# Designing a minibinder against a ribonuclease P protein

A surface that mixes arginines, exposed phenylalanines and open backbone groups poses a chemical problem. Charged and polar groups need partners when they lose their water, while aromatic rings favor nonpolar cover. Such a site, on the ribonuclease P protein component from Clostridiales Family XVII. Incertae Sedis, was the target for a 66-residue minibinder.

Target sequence: MAQFQRLKRRADFGRVFRFGRTVGDRYMVLFILSNDGVASRIGFTTQRSAGSAVKRNRIRRRLRALFSLFAENVTPCGDLIILGKKPVLTEDWDRLVHSLHKLLVRAGCLKKQL

Starting binder sequence: QELPYKEAKDMIDVFIEFAGDVKSLKEEDGYYIVTFKNGYRLRINKKEVKSAAEFAEVVRKALRKQ

Backbone model:
């Protein structure tokens, strides 16, 4: 079960971009704004240069599906934004899964096993 | 290897759209120059940033100082 609420407000995205730390690769960039244990929120965006509104919406859909694979294992870490780059539109699914996994590890956002 | 201008521009456009404190990006002789709305100009040596994430981190840290 996903434990993240959705970031919806533009101002909340802006706060994460201003104050959050980043990890990224050629497919996506994660912005993480840590807090004092407040409930976690997730937002998805892409770059304007990725193409038409249809293409940008498809990128966001693929990012949401990718994140859903990990959501139960992601430590509550405050606000998280995933920015998908244009290659997310067409890249092989398993490569994207591998990419997000590595980024979440580098961000320190995966739960430790007991 | 240097971060391509296109990737720097794409990242700056995100800051312009969502953060609002960033005005523009231009390229000068081995540097990216990020201008903020308050007039501050951040110079980023292209050799010191290898990825969009690193570039975003430098811009973000400068924003915190403003």
């Amino acid at each position: 079960m996903a434990q993240f609420q959705r970031l919806k407000r533009r101002a909340d995205f802006g706060r994460v971009f201003r104050f959050g730390r980043t990890v990224g690769d050629r497919y996506m960039v994660l912005f993480i704004l840590s807090n004092d244990g407040v409930a976690s929120r997730i937002g998805f965006t892409t770059q304007r240069s990725a193409g038409s509104a249809v293409k940008r919406n498809r990128i966001r859909r693929r990012l949401r599906a990718l994140f859903s694979l990990f959501a139960e294992n992601v430590t509550p870490c405050g606000d998280l934004i995933i920015l998908g780059k244009k290659p997310v539109l067409t890249e092989d699914w398993d490569r994207l899964v591998h990419s997000l996994h590595k980024l979440l590890v580098r961000a320190g956002c995966l739960k430790k096993q007991l | 290897q240097e971060l391509p201008y296109k990737e720097a521009k794409d990242m700056i456009d995100v800051f312009i759209e969502f953060a609002g404190d960033v005005k523009s990006l231009k390229e000068e002789d081995g540097y990216y120059i990020v201008t903020f709305k308050n007039g501050y100009r951040l110079r980023i040596n292209k050799k010191e940033v290898k990825s969009a994430a690193e570039f975003a981190e430098v811009v973000r840290k400068a924003l915190r100082k403003q």

All structures and binding effects described here were computed, and none was measured. Each design was made from and compared with the best one so far, called the reference. Target residues are labeled as such; all others belong to the binder.

In the starting model, Met11, Val14, Phe15 and Phe18 of the binder's first helix covered target Phe13, Phe17, Phe31 and Leu83. Around them, Glu7, Glu17 and Asp21 formed salt bridges with target Lys85, Arg48 and Arg18, respectively. The second helix ran along target residues 18 to 23.

## Design 1: Asp10Ser, Asp21Gly, Arg60Met

With Asp10Ser, Asp21Gly and Arg60Met, predicted affinity rose. In the second helix, Arg60 had lain against target Arg18, Phe19 and Gly20, whereas Met60 reached target Phe17, Gly20, Thr22 and Phe31. A flexible, nonpolar chain plausibly suited these rings better than a positive charge suited an arginine-rich surface, although no edit was tested alone.

Ser10 kept a hydrogen bond to target Ser49, and Gly21 gave up the loop's salt bridge. This design became the reference.

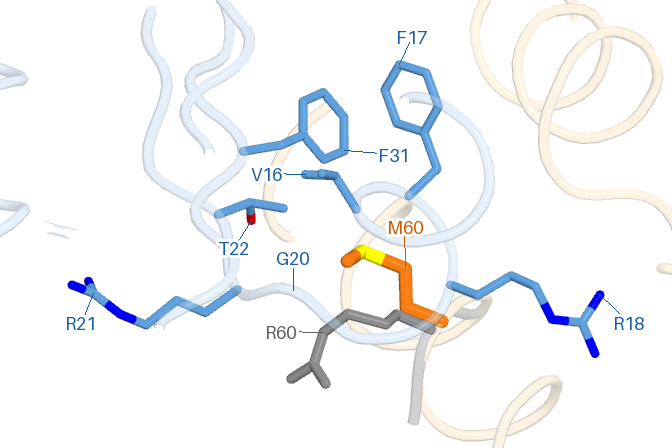
Arg60Met near target Phe17, Gly20, Thr22 and Phe31, with the old side chain gray, the new one orange and target residues blue. Only one of the repeated predictions is pictured each time, with dashes for its possible hydrogen bonds; the text follows the consensus of the predictions, so the two can differ.

## Design 2: Ala19Leu, Asn45Pro, Val49Ile

Ala19Leu, Asn45Pro and Val49Ile left predicted affinity about the same. In the loop after the first helix, Leu19 touched target Gly14 instead of packing and hydrogen bonding with target Arg18, perhaps an even trade. Positions 45 and 49 made no lasting contact before or after. The edits were dropped.

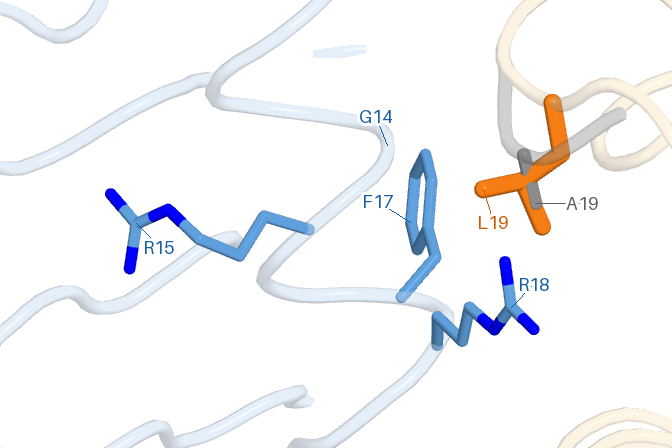
Ala19Leu beside target Gly14 and Arg18.

## Design 3: Leu63Phe, Arg64Ile

After Leu63Phe and Arg64Ile, late in the second helix, predicted affinity fell sharply. Phe63 rested on target Arg18 as leucine had. Ile64 still met target Phe19, but lost arginine's hydrogen bonds to the backbone of target Arg18 and Gly20. An isoleucine side chain cannot donate such bonds, a likely cost, though the bulkier Phe63 may have contributed. The reference stood.

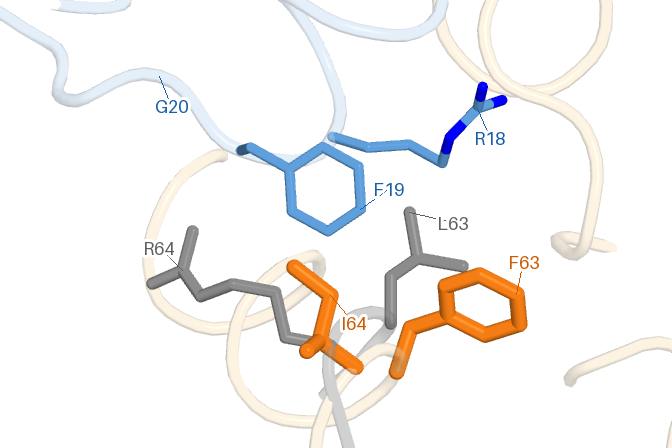
Leu63Phe and Arg64Ile with target Arg18, Phe19 and Gly20.

## Design 4: Glu17Asp, Glu57Asp, Arg64Phe

Glu17Asp, Glu57Asp and Arg64Phe brought a large decrease in predicted affinity and were discarded. The binder could not be placed reliably, so its new contacts were unknown. Shorter acids might have fallen short of target Arg48 and Thr22, the partners of Glu17 and Glu57, and a phenyl ring could not replace the hydrogen bonds of Arg64.

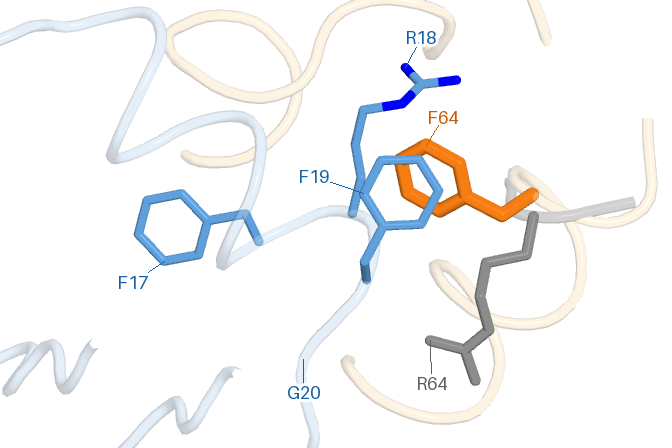
Arg64Phe, laid onto the earlier design's pose, near target Arg18, Phe19 and Gly20.

## Design 5: Glu7Tyr, Glu57Gln, Leu63Gln

When Glu7Tyr, Glu57Gln and Leu63Gln were combined, predicted affinity fell steeply. Again the model gave no trustworthy arrangement. In the reference, which was retained, Glu7 paired with target Lys85, Glu57 bonded to target Thr22, and Leu63 leaned on target Arg18. Removing negative charge near a basic surface may have hurt, but the cause was unresolved.

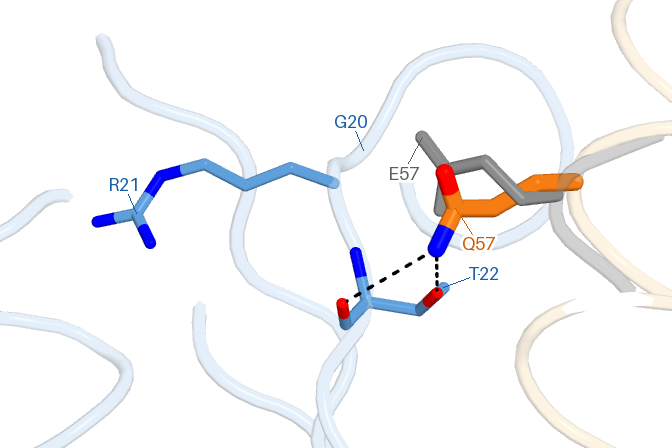
Glu57Gln near target Arg21 and Thr22.

## Design 6: Ser10Asp, Glu57Ser

Ser10Asp and Glu57Ser increased predicted affinity. Asp10, in the first helix, met target Gln47 and Ser49 just as serine had. Ser57 only grazed target Thr22, surrendering glutamate's hydrogen bonds, while Met11 regained contact with target Phe31. These contacts did not readily explain the gain, but they suggested that the bonds from position 57 were dispensable. Both edits entered the reference.

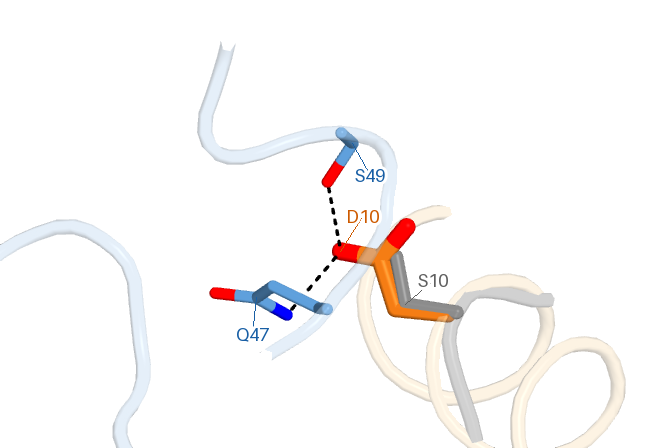
Ser10Asp beside target Gln47 and Ser49.

## Design 7: Ala19Gly, Ser57Glu

With Ala19Gly and Ser57Glu, predicted affinity hardly moved. Glu57 recovered a hydrogen bond to the backbone of target Thr22, while loop positions 19 and 20 lost their backbone bonds to target Arg18. The changes may have cancelled, or each may have mattered little. Neither edit was kept.

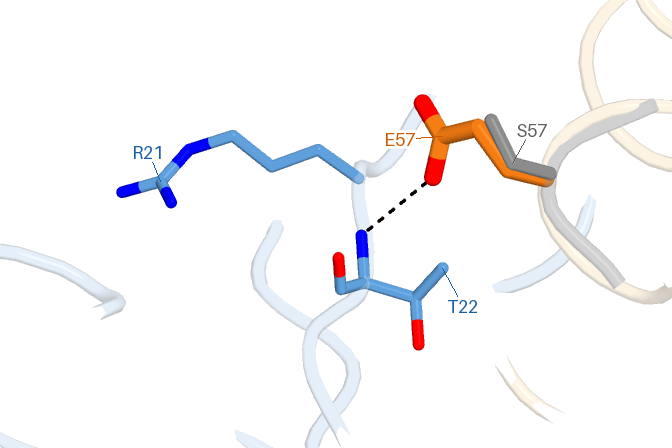
Ser57Glu next to target Arg21 and Thr22.

## Design 8: Phe15Trp, Ala53Leu

Phe15Trp and Ala53Leu lowered predicted affinity greatly, and the reference remained. No dependable binding geometry emerged. Phe15 had sat against target Phe17, and Ala53 against target Val23. Both edits enlarged side chains already touching the target, so crowding at either helix was a reasonable, unproven explanation.

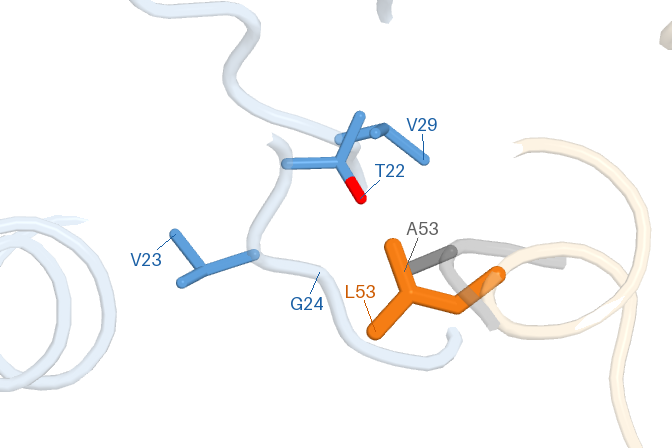
Ala53Leu near target Val23, Gly24 and Val29.

## Design 9: Glu7Lys, Asp10Glu, Glu17Met

Glu7Lys, Asp10Glu and Glu17Met, all in the first helix, made predicted affinity fall sharply. Lys7 lost the salt bridge to target Lys85, and Met17 lost those to target Arg10 and Arg48. Glu10 still bonded to target Ser49, but neighboring Met11 came away from target Phe31 and Leu83. A less acidic helix probably matched this basic surface less well, although the lost packing could also have counted. The edits were set aside.

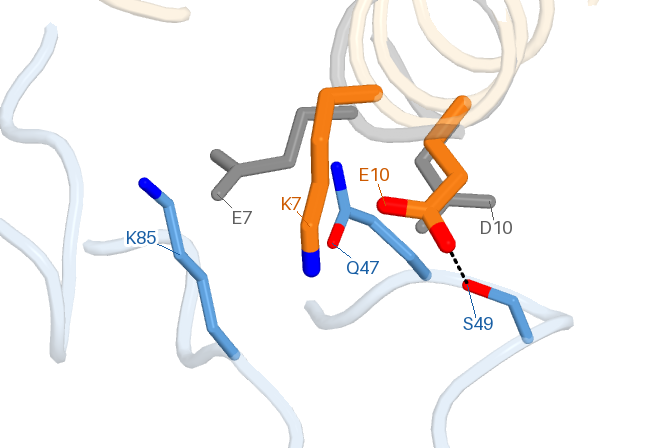
Asp10Glu and Glu7Lys with target Gln47, Ser49 and Lys85.

## Design 10: Glu17Arg, Met60Leu, Leu63Glu

Following Glu17Arg, Met60Leu and Leu63Glu, predicted affinity decreased. Arg17 exchanged salt bridges for hydrogen bonds to target Thr45 and the backbone of target Thr46. Leu60 kept target Phe17 and Phe31 but no longer reached target Gly20, Arg21 or Thr22, while Glu63 stayed against target Arg18. Either the charge reversal or leucine's shorter reach could have been responsible. The reference was unchanged.

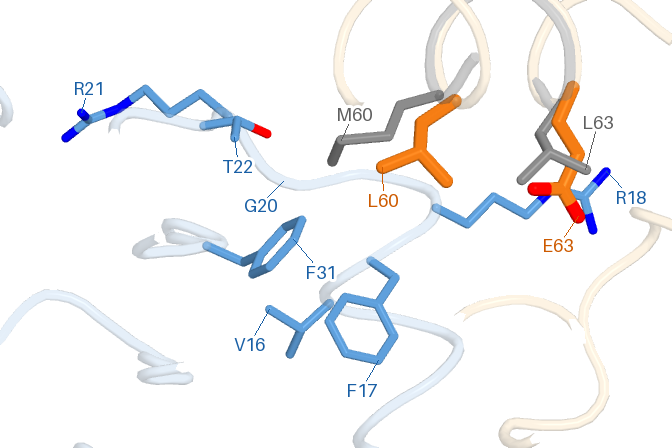
Met60Leu and Leu63Glu with target Phe17, Arg18, Thr22 and Phe31.

## Design 11: Met11Gln, Phe18Ile, Ala56Leu

Met11Gln, Phe18Ile and Ala56Leu produced a large fall in predicted affinity and were rejected. The binder sat differently on the target. Polar Gln11 left target Phe31 and Leu83 for target Gly24 and Lys85. Ile18 touched target Phe17 and Leu83 but lost target Phe13, and Leu56 lacked alanine's contact with target Phe31. Together, the original nonpolar residues seemed to set the binder's orientation.

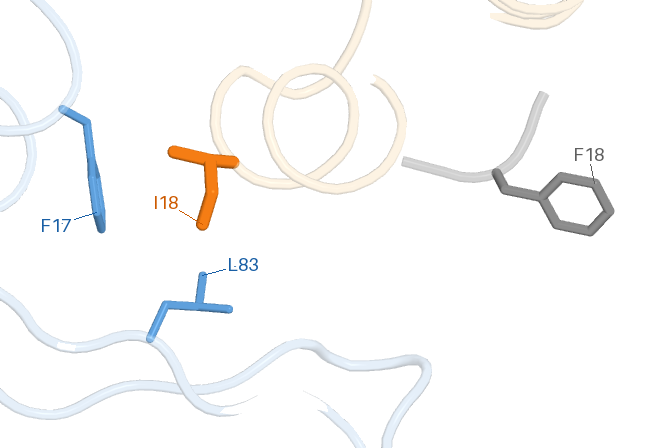
Phe18Ile near target Phe17 and Leu83, with the old binder laid onto the new pose.

## Design 12: Asp10Ser, Ala19Gly

Asp10Ser and Ala19Gly made no appreciable difference to predicted affinity and were not adopted. Ser10 preserved the contacts with target Gln47 and Ser49, suggesting that either small polar residue could serve. The loop's backbone bonds to target Arg18 and the Glu7 salt bridge disappeared without evident net cost, as Phe18 gained contact with target Arg10.

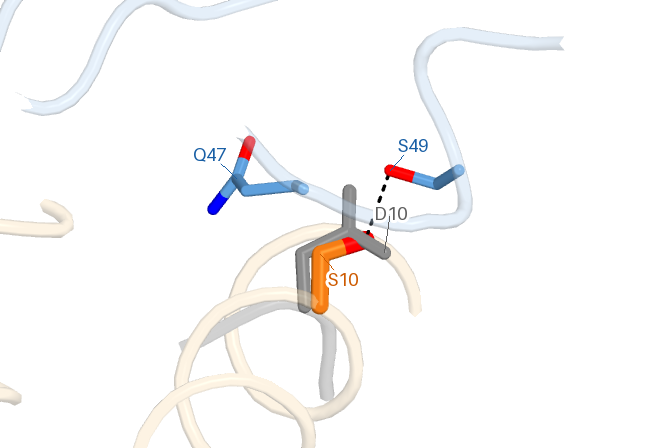
Asp10Ser with target Gln47 and Ser49.

## Design 13: Glu17Trp, Leu63Ser

Under Glu17Trp and Leu63Ser, predicted affinity held steady. Trp17 lost the salt bridges but lay against target Arg10 and kept its backbone bond there. Aromatic rings can interact favorably with arginine, which may have compensated. Ser63 retained a backbone bond to target Arg18 without leucine's packing. The reference stayed in place.

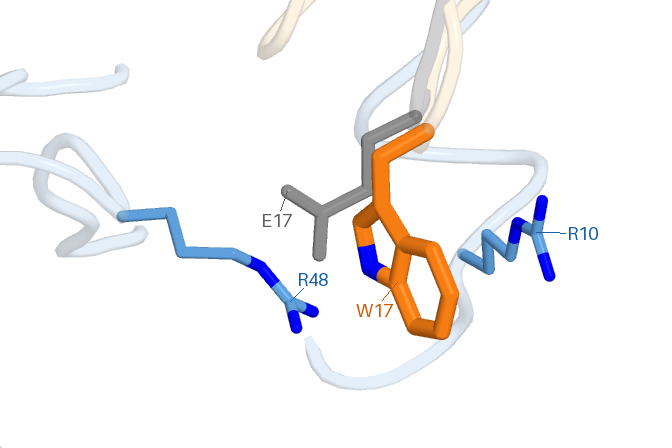
Glu17Trp near target Arg10 and Arg48.

## Design 14: Asp10Ser, Ala19Gly, Gly20Ala

With Asp10Ser, Ala19Gly and Gly20Ala, predicted affinity rose. Design 12 had carried the first two edits without a gain, so Gly20Ala made the difference in this background.

Ala20 only brushed target Gly14, Phe17 and Arg18. Elsewhere, Val14 gained target Gln47 and Phe15 gained target Phe31, which Met11 released. Alanine restricts the backbone more than glycine, so it may have settled the loop and adjoining helix. All three edits were carried into the new reference.

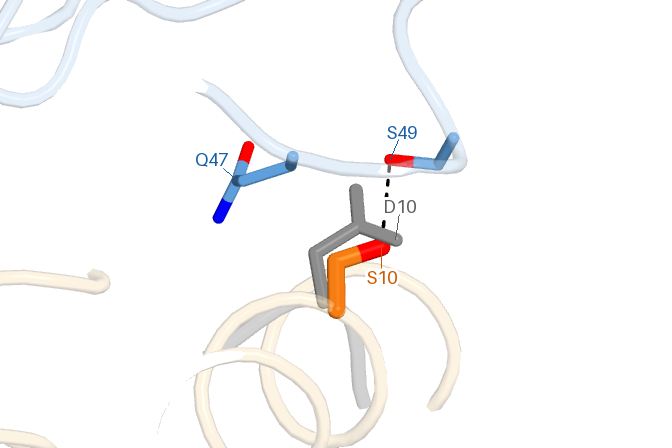
Asp10Ser alongside target Gln47 and Ser49.

## Design 15: Ser10Asp, Gly19Ala, Met60Gln

Ser10Asp, Gly19Ala and Met60Gln left predicted affinity essentially level. Gln60 replaced methionine's packing with hydrogen bonds to target Thr22 and the backbone of target Phe17 and Gly20. Similarly long and uncharged, glutamine apparently used the polar side of the same pocket. Asp10 kept serine's partners, and Ala19 had no persistent contact. The reference did not change.

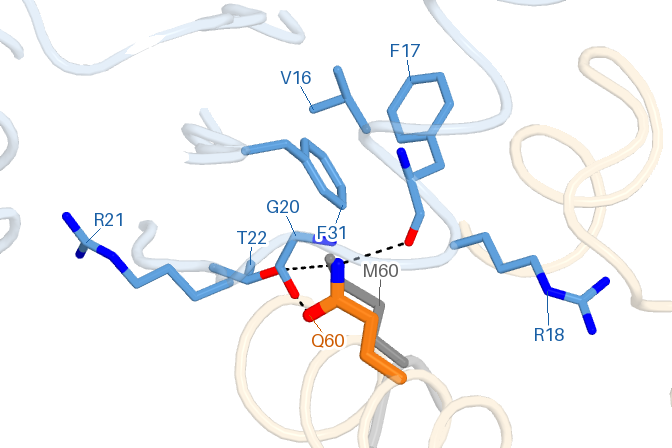
Met60Gln among target Phe17, Gly20, Thr22 and Phe31.

## Design 16: Val14Trp, Glu17Lys

Val14Trp and Glu17Lys decreased predicted affinity greatly. Trp14 kept valine's partners and added target Phe31, Thr45 and Ile81, but Ser10, Phe15 and Phe18 each lost packing. Lys17 lost the backbone bond to target Arg10 and brought a like charge near it. The large ring may have displaced its neighbors, or lysine may have been repelled, so broader contact at one position was no guarantee of improvement. Both edits were dropped.

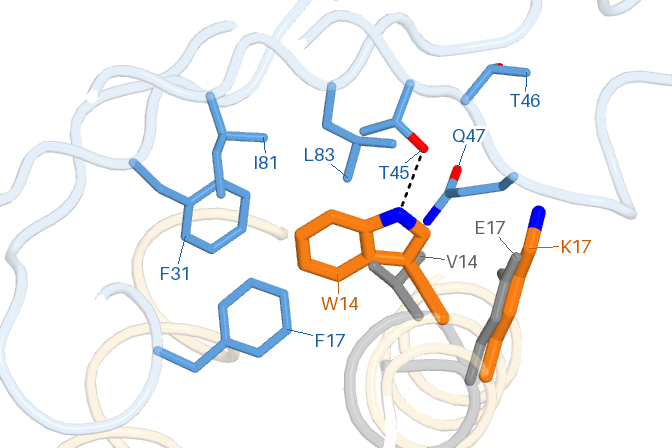
Val14Trp and Glu17Lys with target Phe17, Phe31, Thr45, Ile81 and Leu83.

## Design 17: Ala53Tyr, Met60Val

After Ala53Tyr and Met60Val, predicted affinity fell steeply. Tyr53 kept target Gly24 and Val29 and added target Asp25, whereas short, branched Val60 merely skimmed the pocket that methionine had filled. An underfilled pocket was a likely cause, though bulk at position 53 had also accompanied the loss in design 8. The reference was retained.

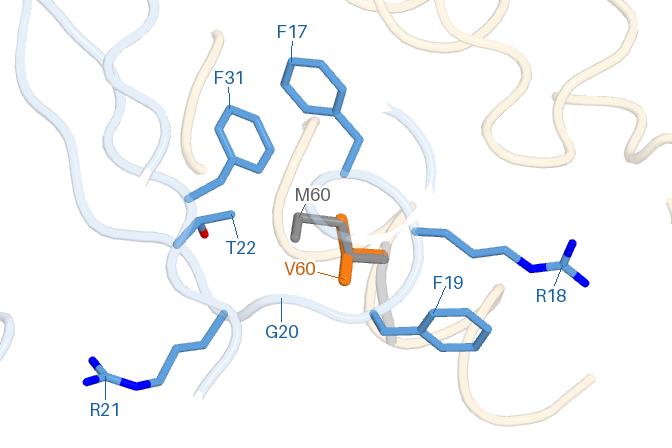
Met60Val facing target Phe17, Gly20, Thr22 and Phe31.

## Design 18: Gly19Leu, Tyr40Ser, Ser57Glu

Gly19Leu, Tyr40Ser and Ser57Glu led to a large decrease in predicted affinity and were not kept. Leu19 reached target Gly14, and Glu57 bonded to the backbone of target Thr22, as each had in earlier neutral designs. The interface therefore offered little explanation. Position 40, in a binder strand, had no stable target contact, and removing its ring may have weakened the binder's own fold.

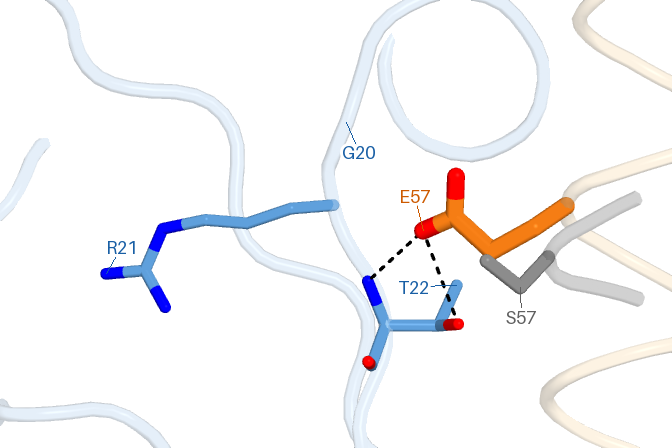
Ser57Glu near target Gly20, Arg21 and Thr22.

## Design 19: Ser10Asp, Ala20Gly, Met60Lys

With Ser10Asp, Ala20Gly and Met60Lys, predicted affinity fell far below that of the reference. Lys60 left target Phe17 and Phe31 to lie along target Arg18, Phe19 and Gly20, much as Arg60 had, suggesting that a charged tip avoided the pocket. Gly20 also undid the helpful alanine edit, so lysine could not take all the blame. Asp10 added a hydrogen bond to target Gln47, but Met11, Val14 and Phe15 each lost packing. The edits were discarded.

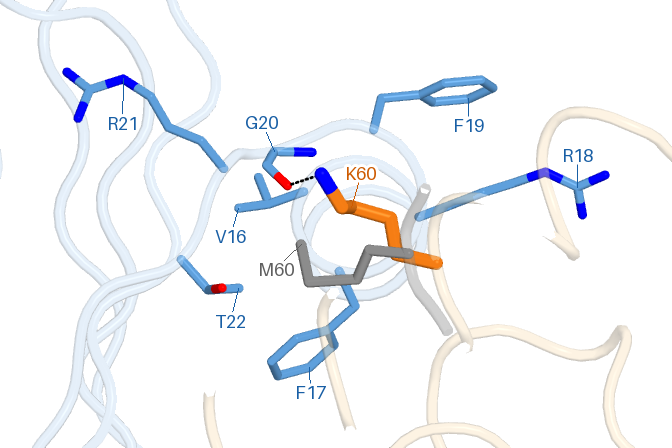
Met60Lys beside target Phe17, Arg18, Phe19 and Gly20.

## The resulting binder

Design 14 was the best overall, with predicted affinity far above that of the start. Its net edits were Asp10Ser, Ala19Gly, Gly20Ala, Asp21Gly, Glu57Ser and Arg60Met.

Final binder sequence: QELPYKEAKSMIDVFIEFGAGVKSLKEEDGYYIVTFKNGYRLRINKKEVKSAAEFASVVMKALRKQ

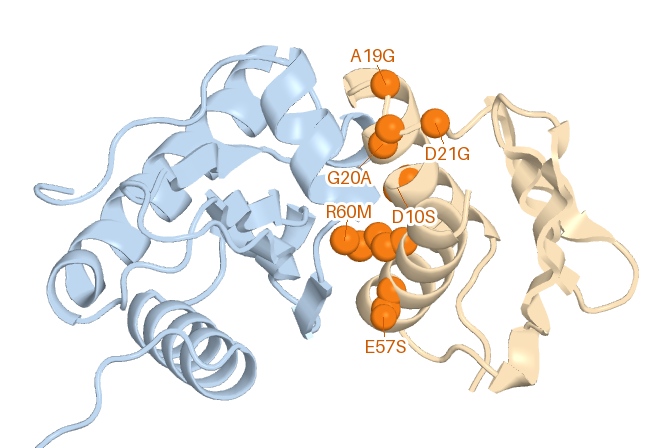
The final complex, with the target pale blue, the binder pale orange and side chains that differ from the start as orange spheres.

## What this target wants from a binder

The predictions favored a nonpolar face on the first helix, with Met11, Val14, Phe15 and Phe18 covering target Phe13, Phe17, Phe31 and Leu83. On the second helix, they favored a long, uncharged side chain at position 60 spanning target Phe17 to Thr22. Methionine filled that role, and glutamine appeared comparable. Arg64, which bonded to the target backbone at Gly20, was present in every reference.

Around this core, the favored designs had serine or aspartate at position 10 for target Gln47 and Ser49, alanine at 20 and a small residue at 53. Position 19 was tolerant, 57 accepted serine or glutamate, and 17 accepted glutamate or tryptophan.

The predictions argued against short or positively charged residues at 60, added bulk at 14, 15, 53 or 56, positive charge at 7 or 17, nonpolar replacements for Arg64, and loss of Met11, Phe18 or Tyr40. Each of these warnings came from combined edits, so none established the cost of a single substitution.